# Side-chain swaps in a minibinder for a DUF4143 protein

The site on this target, a DUF4143 domain-containing protein from Methanomicrobia, asks a binder to cover a patch of aliphatic and aromatic side chains while accommodating both acidic and basic groups around it. The starting design, a 92-residue minibinder, meets it mainly with helices 1 and 4. All structures and binding changes here are computed, and none is confirmed by measurement.

Target sequence (possibly one domain of the protein): MDTGLRNVVSFKFSEDIGRAIENLVFIELKRRSSQTEIYYWKNRGEVDFVIKNGMKVEELIQVCYSINEETEKREVRALVAALDEFGLVEGLIITDDIEREEEIGGRRIVFMPLWKWLLEAP

Starting binder: QKKKLKKIVKRAFSLLFEVYFEFVGVDGGGDFLRFEFNFGEDSDMSPDEMKEIFKKIIKKIKTSDSKNKDLKRFFIKILKKLEKKFLKIVKQ

In silico complex, binder last:
């Protein structure tokens, strides 16, 4: 399945940065483990990366390069819906510079800057 | 622990450099990336050698013939943050 690579097709000023970050995250995920399956989730919201190991969904990751109140609410709401769907209690949002944690309905939402995420050891 | 961090930083730089040139689709950095990073596969690279690699990568992005200035600034920003974190850790 040839995912992620098709997102480099269109050249627009603001969209290029977001897609570049998503592509970077995808490649890093594959470099961290060649055995993991990476999916996109779309239901009543969208989550950029669903990390599956064998039959188990282990991690949900949003990429939110540009954060404002409305964008954040949408991304968090979608991530929470996906966490419920897959029975997970923690989700990740990769950001430009925001670092914090929030608890929503017993679920932990971690905001982590891209540079810090890139320095995490597997 | 410093060896592992050096390897992680080199991997991150390689990723950022490769993604930048793939995404802009203009200046193939393949020969430059292969030469510079394959040369440094030895994990005993000194802080000064790492600084020189940081400088070379950033210069290559700055001088690339890409019209996507926002991508240049973003990738250089992240590379500089990684360099700063690396140097802080090895300084002790």
């Amino acid at each position: 399945m040839d995912t992620g690579l098709r997102n480099v097709v269109s050249f627009k000023f603001s969209e290029d940065i977001g897609r570049a970050i998503e592509n970077l995250v995808f490649i890093e995920l594959k470099r961290r483990s060649s055995q993991t399956e990476i999916y996109y989730w779309k239901n009543r919201g969208e989550v950029d990366f669903v990390i599956k190991n064998g039959m188990k969904v282990e991690e949900l990751i949003q990429v939110c390069y540009s954060i404002n109140e409305e964008t954040e609410k949408r991304e968090v709401r979608a991530l929470v819906a996906a966490l419920d769907e897959f029975g997970l209690v923690e989700g990740l949002i990769i950001t430009d510079d925001i670092e914090r944690e929030e608890e929503i309905g017993g679920r932990r939402i971690v905001f982590m800057p891209l540079w810090k995420w890139l320095l995490e050891a597997p | 622990q410093k060896k592992k961090l050096k390897k992680i930083v080199k991997r991150a730089f390689s990723l950022l450099f490769e993604v930048y040139f793939e995404f802009v689709g203009v200046d193939g950095g393949g020969d430059f990336l292969r030469f510079e990073f394959n040369f440094g596969e030895d994990s005993d690279m000194s802080p000064d050698e790492m600084k020189e690699i940081f400088k070379k990568i950033i210069k290559k992005i700055k001088t690339s013939d890409s019209k996507n200035k926002d991508l240049k600034r973003f990738f250089i920003k992240i590379l500089k943050k990684l360099e700063k974190k690396f140097l802080k850790i090895v300084k002790q």

Each variant is compared with the parent sequence, the best design up to that point. Swaps are always in the binder.

## I8R

Binder Ile8, in helix 1, lies against the target's Leu119 and Ala121. Arginine here gives a predicted gain, and the variant becomes the parent sequence. Arg8 keeps the same partners, so the contacts do not explain the gain. Its aliphatic stem may stand in for isoleucine while its charged tip faces water.

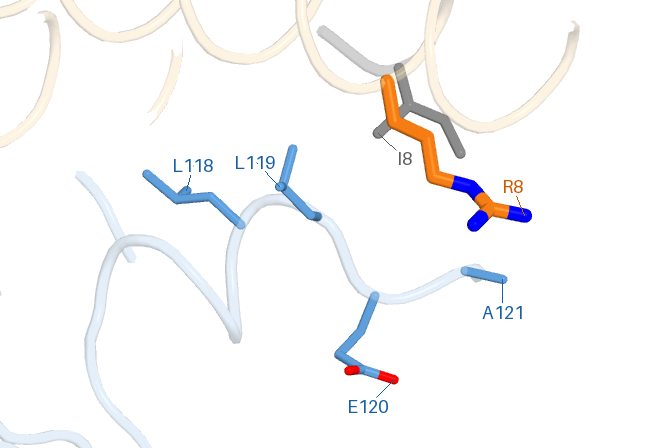
I8R near target Leu119 and Ala121, with the old side chain gray, the new one orange and target residues blue. These views use one predicted model apiece and draw its polar contacts as dashes; only those that persist from model to model count as bonds in the text.

## N68V+L82I

Binder Asn68, in a loop, hydrogen-bonds to the backbone of target Glu15, and Leu82 in helix 4 touches target Leu119. Computed binding holds level, so neither swap is kept. Val68 trades the hydrogen bond for nonpolar contact with Glu15, while Ile82 reaches Trp115 as well as Leu119. The changes may be minor or may cancel.

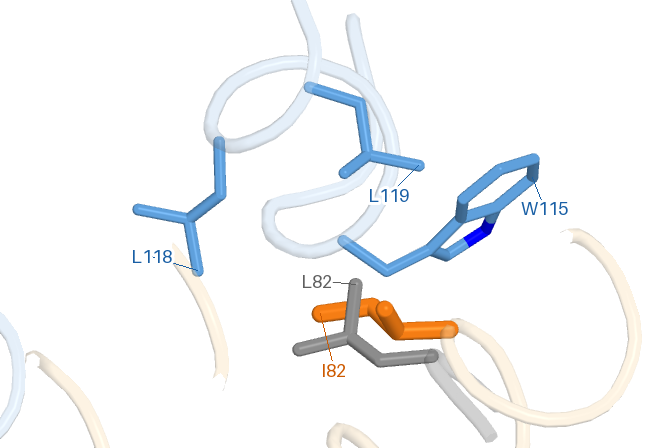
L82I beside target Trp115, Leu118 and Leu119.

## R11K+K77R

Binder Arg11 in helix 1 forms a salt bridge with target Glu28 but also lies against the like-charged Arg31. Lys77 in helix 4 pairs with target Asp96. The prediction is essentially unchanged, and the parent sequence stays. Arg77 keeps its bridge, whereas Lys11 loses Glu28 and only grazes Arg31. Less repulsion may offset the lost attraction.

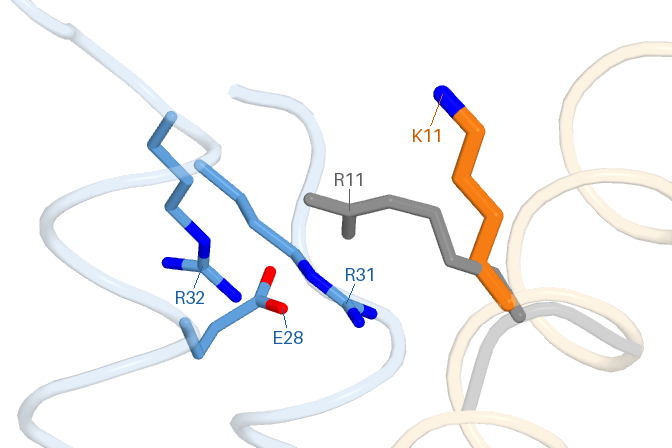
R11K with target Glu28, Arg31 and Arg32.

## F23H+K85H

Binder Phe23, late in helix 1, rests on target Phe13, Ser14, Arg19 and Ala20, and Lys85 in helix 4 meets target Leu119. Computed binding goes up, and both swaps join Arg8 in the parent sequence.

His23 retains only Arg19 and Ala20, while His85 adds Trp115 to its Leu119 contact. Binder Ile78 also gains target Leu114, and Leu82 gains Trp115. Helix 4 may sit more snugly on the hydrophobic patch, but neither swap can be credited alone.

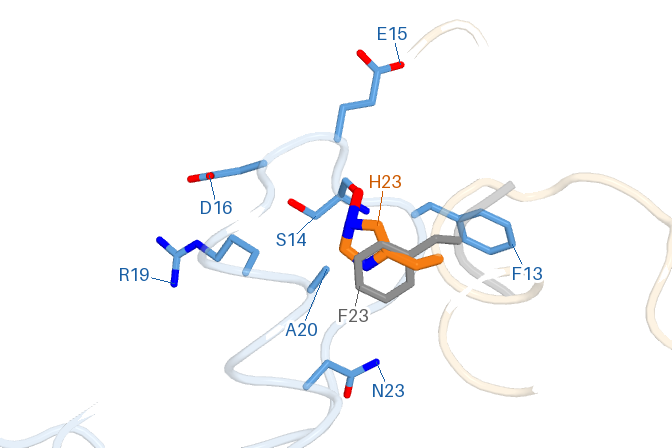
F23H among target Phe13, Ser14, Arg19 and Ala20.

## G30I

Binder Gly30, in helix 2, has no lasting contact with the target. Isoleucine makes no appreciable difference to predicted binding and is not retained. It also stays clear of the target, which probably explains the indifference.

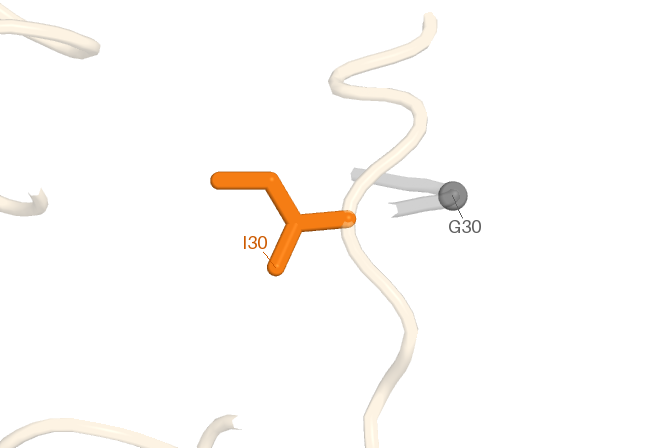
G30I, with no target residue close enough to be drawn.

## L5M+F75E

Binder Leu5 in helix 1 brushes target Leu119, and Phe75 in helix 4 now only grazes target Ala20. The pair brings a large predicted loss and is dropped. Neither new residue holds a target contact, and binder Leu16 loses target Leu118. A carboxylate among nonpolar side chains could be costly at position 75, though Met5 may contribute.

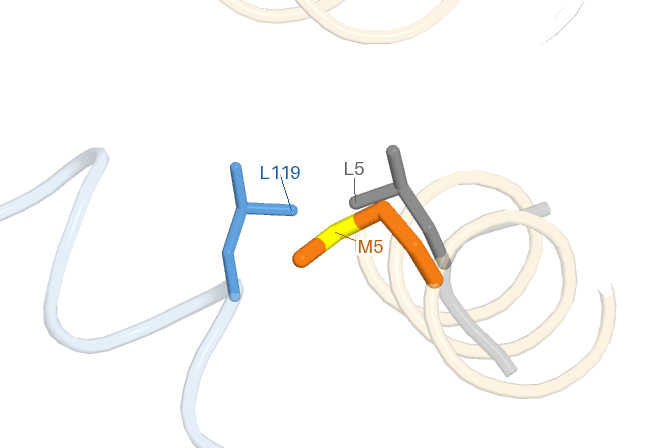
L5M near target Leu119.

## L15I+K77R

Binder Leu15 in helix 1 spans target Leu24, Ile27, Glu28 and Arg31, while Lys77 bridges to target Asp96 and Asp97. Computed binding stays about the same, and the swaps are set aside. Ile15 gives up Leu24 and Ile27, perhaps because its branch lies nearer the backbone, and Arg77 keeps only Asp96. Why the thinner contacts cost so little is unclear.

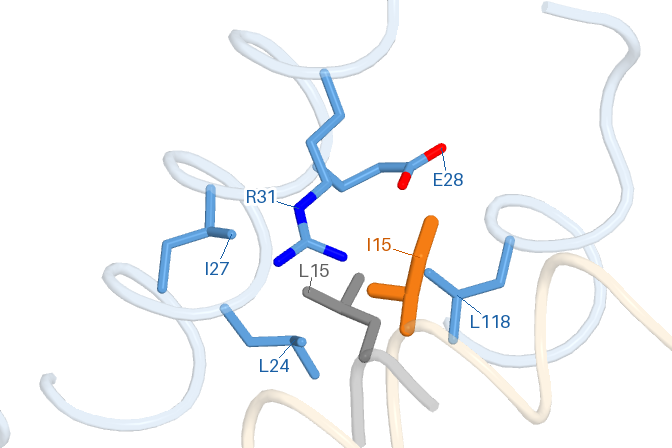
L15I facing target Leu24, Ile27, Glu28 and Arg31.

## V24L

Binder Val24, in helix 1, makes no persistent target contact. With leucine, computed binding goes down sharply, so valine stays. The new side chain just reaches target Phe13, and far along the interface binder Leu82 loses target Trp115. These changes hardly account for so large a drop, but the extra bulk may disturb the binder's own packing and shift its helices.

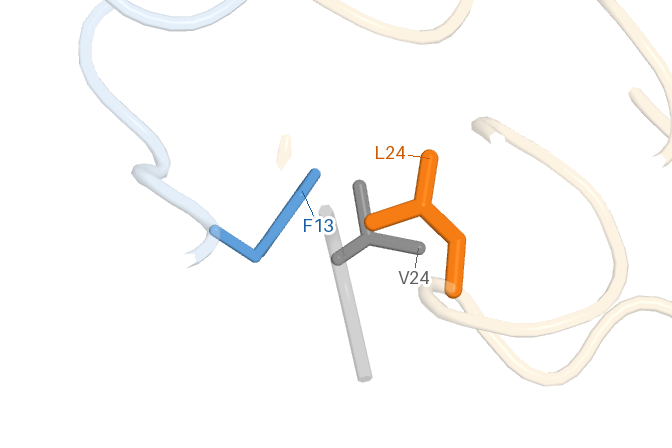
V24L near target Phe13.

## F74Y

Binder Phe74 in helix 4 nestles among target Ile17, Ile21, Tyr65 and Leu114. Tyrosine yields neither a predicted gain nor a loss and is not adopted. Tyr74 keeps Ile21 and Tyr65 and exchanges the others for Asp96, suggesting that its hydroxyl draws the ring toward the polar rim. Binder Leu15 also loses target Arg31, and Ile78 loses Leu114.

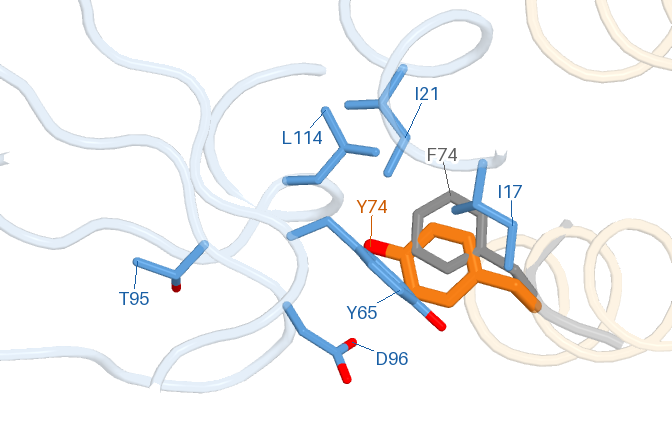
F74Y surrounded by target Ile17, Ile21, Tyr65, Asp96 and Leu114.

## K77R

Binder Lys77, paired with target Asp96 and Asp97, is here swapped on its own. Predicted binding is level, leaving lysine in place. Arg77 keeps both salt bridges and adds a hydrogen bond to target Tyr65. Either cation seems to suit this acidic loop, consistent with the earlier variants containing Arg77.

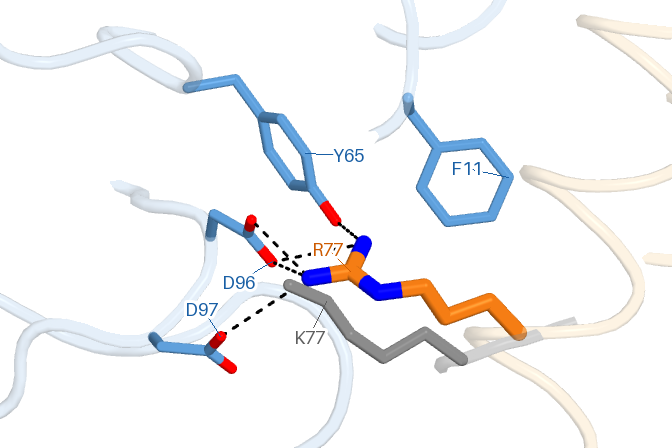
K77R with target Tyr65, Asp96 and Asp97.

## F75T+K81R

Binder Phe75 lightly touches target Ala20. Lys81, also in helix 4, bridges to target Asp97 and lies along Trp115. The computed outcome matches the parent sequence, which is retained.

Thr75 has no stable target contact. Arg81 stays on Trp115 but turns to Asp96, forming a salt bridge and a backbone hydrogen bond. Binder Leu71 loses target Ile17, and Arg11 is no longer near the like-charged target Arg32. A ring at position 75 therefore appears dispensable, unless Arg81 compensates.

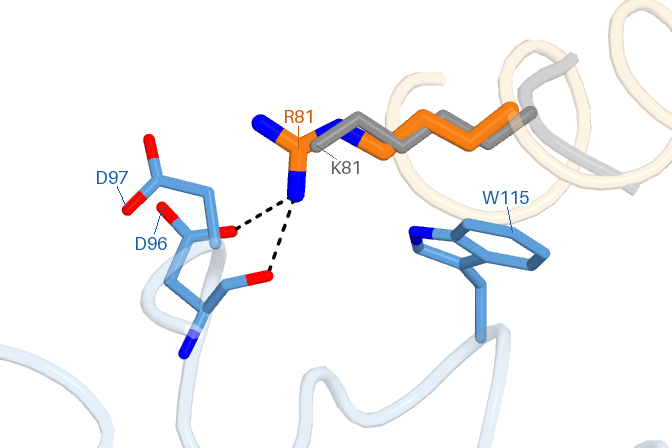
K81R next to target Asp96, Asp97 and Trp115.

## E22D

Binder Glu22 in helix 1 makes glancing contact with target Phe13. Shortening it to aspartate leaves computed binding steady, and the swap is not kept. Asp22 grazes the same ring, so side-chain length probably matters little for an acid at this edge.

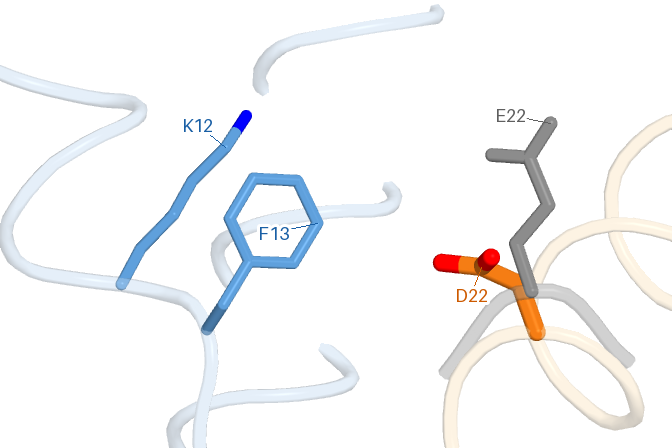
E22D near target Lys12 and Phe13.

## K81M

Binder Lys81 combines a salt bridge to target Asp97 with contact along Trp115. Methionine is neutral in the prediction, and lysine remains. Met81 loses the bridge but keeps Trp115, as Arg81 does. The shared feature, a long chain against the indole, may matter more than charge.

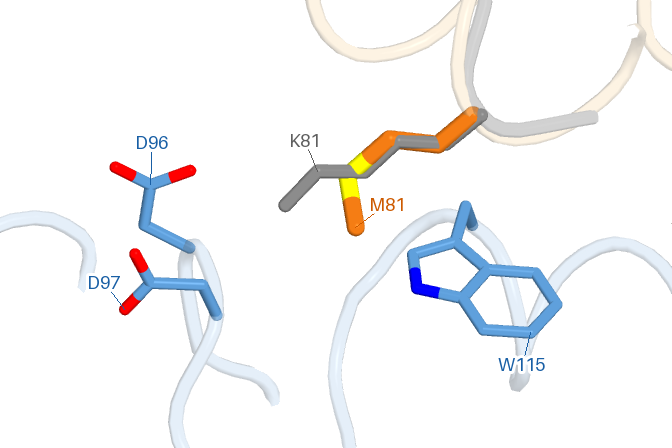
K81M beside target Asp97 and Trp115.

## E18D+L82A

Binder Glu18 in helix 1 forms a salt bridge with target Arg31, and Leu82 covers target Trp115 and Leu119. Computed binding shows no real change, so both are left as they are. Asp18 falls out of contact, and Ala82 keeps only Leu119. Binder Arg8 loses Leu119, while Arg11 moves away from target Arg32. The lost contacts may be individually weak, or offset by reduced repulsion.

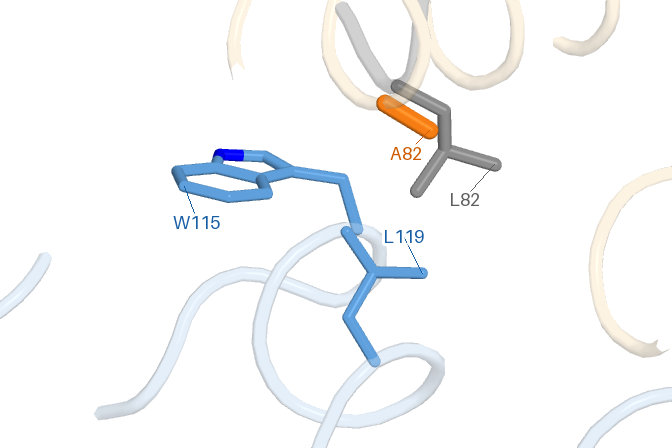
L82A with target Trp115 and Leu119.

## L16M

Binder Leu16 in helix 1 sits against target Leu24 and Leu118. Predicted binding is much the same with methionine, which is not carried forward. Met16 preserves both contacts, although binder Ile78 loses target Leu114. A flexible nonpolar chain of similar size apparently fills the space equally well.

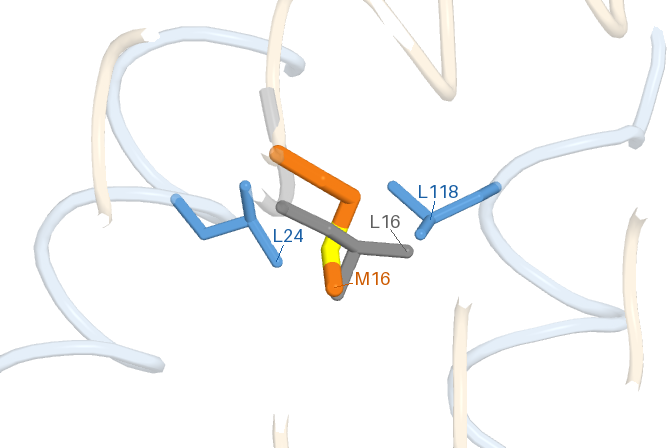
L16M against target Leu24 and Leu118.

## E22M+F75P

Binder Glu22 and Phe75 lie at the fringes of target Phe13 and Ala20, respectively. Swapping both produces a large predicted loss, and the variant is discarded.

Met22 settles on Phe13, while Pro75 has no lasting target contact. Binder His23 gains a hydrogen bond to target Asn23, Leu71 reaches Glu15, and Phe74 reaches Leu24, so added contacts alone are a poor guide. Proline lacks the amide hydrogen a helix needs and may distort helix 4. That would fit the tolerance of threonine here, though Met22 is not ruled out.

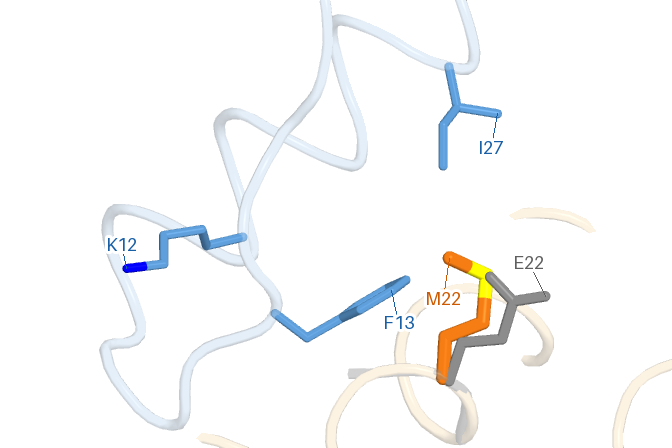
E22M near target Lys12, Phe13 and Ile27.

## H23N

Binder His23 lies against target Arg19 and Ala20. Asparagine leaves computed binding about where it is and is not taken up. Asn23 instead hydrogen-bonds to the backbone of target Ser14, and binder Arg11 again leaves target Arg32. A polar bond seems able to replace ring contact here.

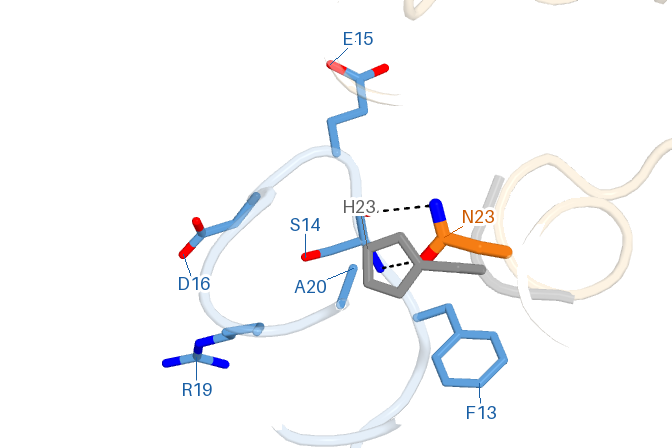
H23N among target Ser14, Arg19 and Ala20.

## The resulting design

The best design overall is I8R+F23H+K85H. It shows a large predicted gain over the start, and its interface is modelled with confidence.

Final binder: QKKKLKKRVKRAFSLLFEVYFEHVGVDGGGDFLRFEFNFGEDSDMSPDEMKEIFKKIIKKIKTSDSKNKDLKRFFIKILKKLEKHFLKIVKQ

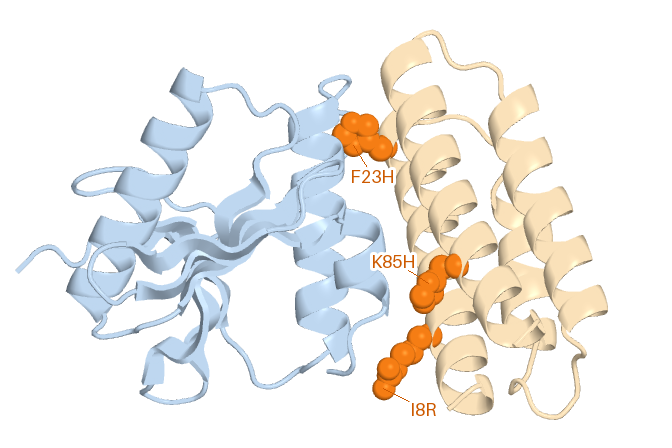
The whole final complex, with the target pale blue, the binder pale orange and side chains that differ from the start as orange spheres.

## What this target wants

The predictions favor a nonpolar center supplied by two helices. In helix 1, binder Leu15, Leu16 and Val19 gather around target Leu24, and Val9 meets Leu119. In helix 4, Leu71 and Phe74 cover the area around target Ile17, while Ile78 and Leu82 cover Leu114, Trp115 and Leu119. Conservative swaps at positions 15, 16, 74 and 82 are tolerated without a predicted gain.

At the rim, the predictions favor side chains that combine packing with polarity: arginine at position 8, and histidines at 23 and 85, introduced together. Lysine or arginine suits position 77 opposite target Asp96 and Asp97, and a long chain suits position 81 beside Trp115. The salt bridges from binder Arg11, Glu18 and Lys81 each appear expendable.

The predictions argue against leucine at position 24 and, less certainly because each comes with a second swap, glutamate or proline at 75. Both positions have little target contact in the parent sequence, so a residue that looks idle at the interface may still be supporting the helices that form it.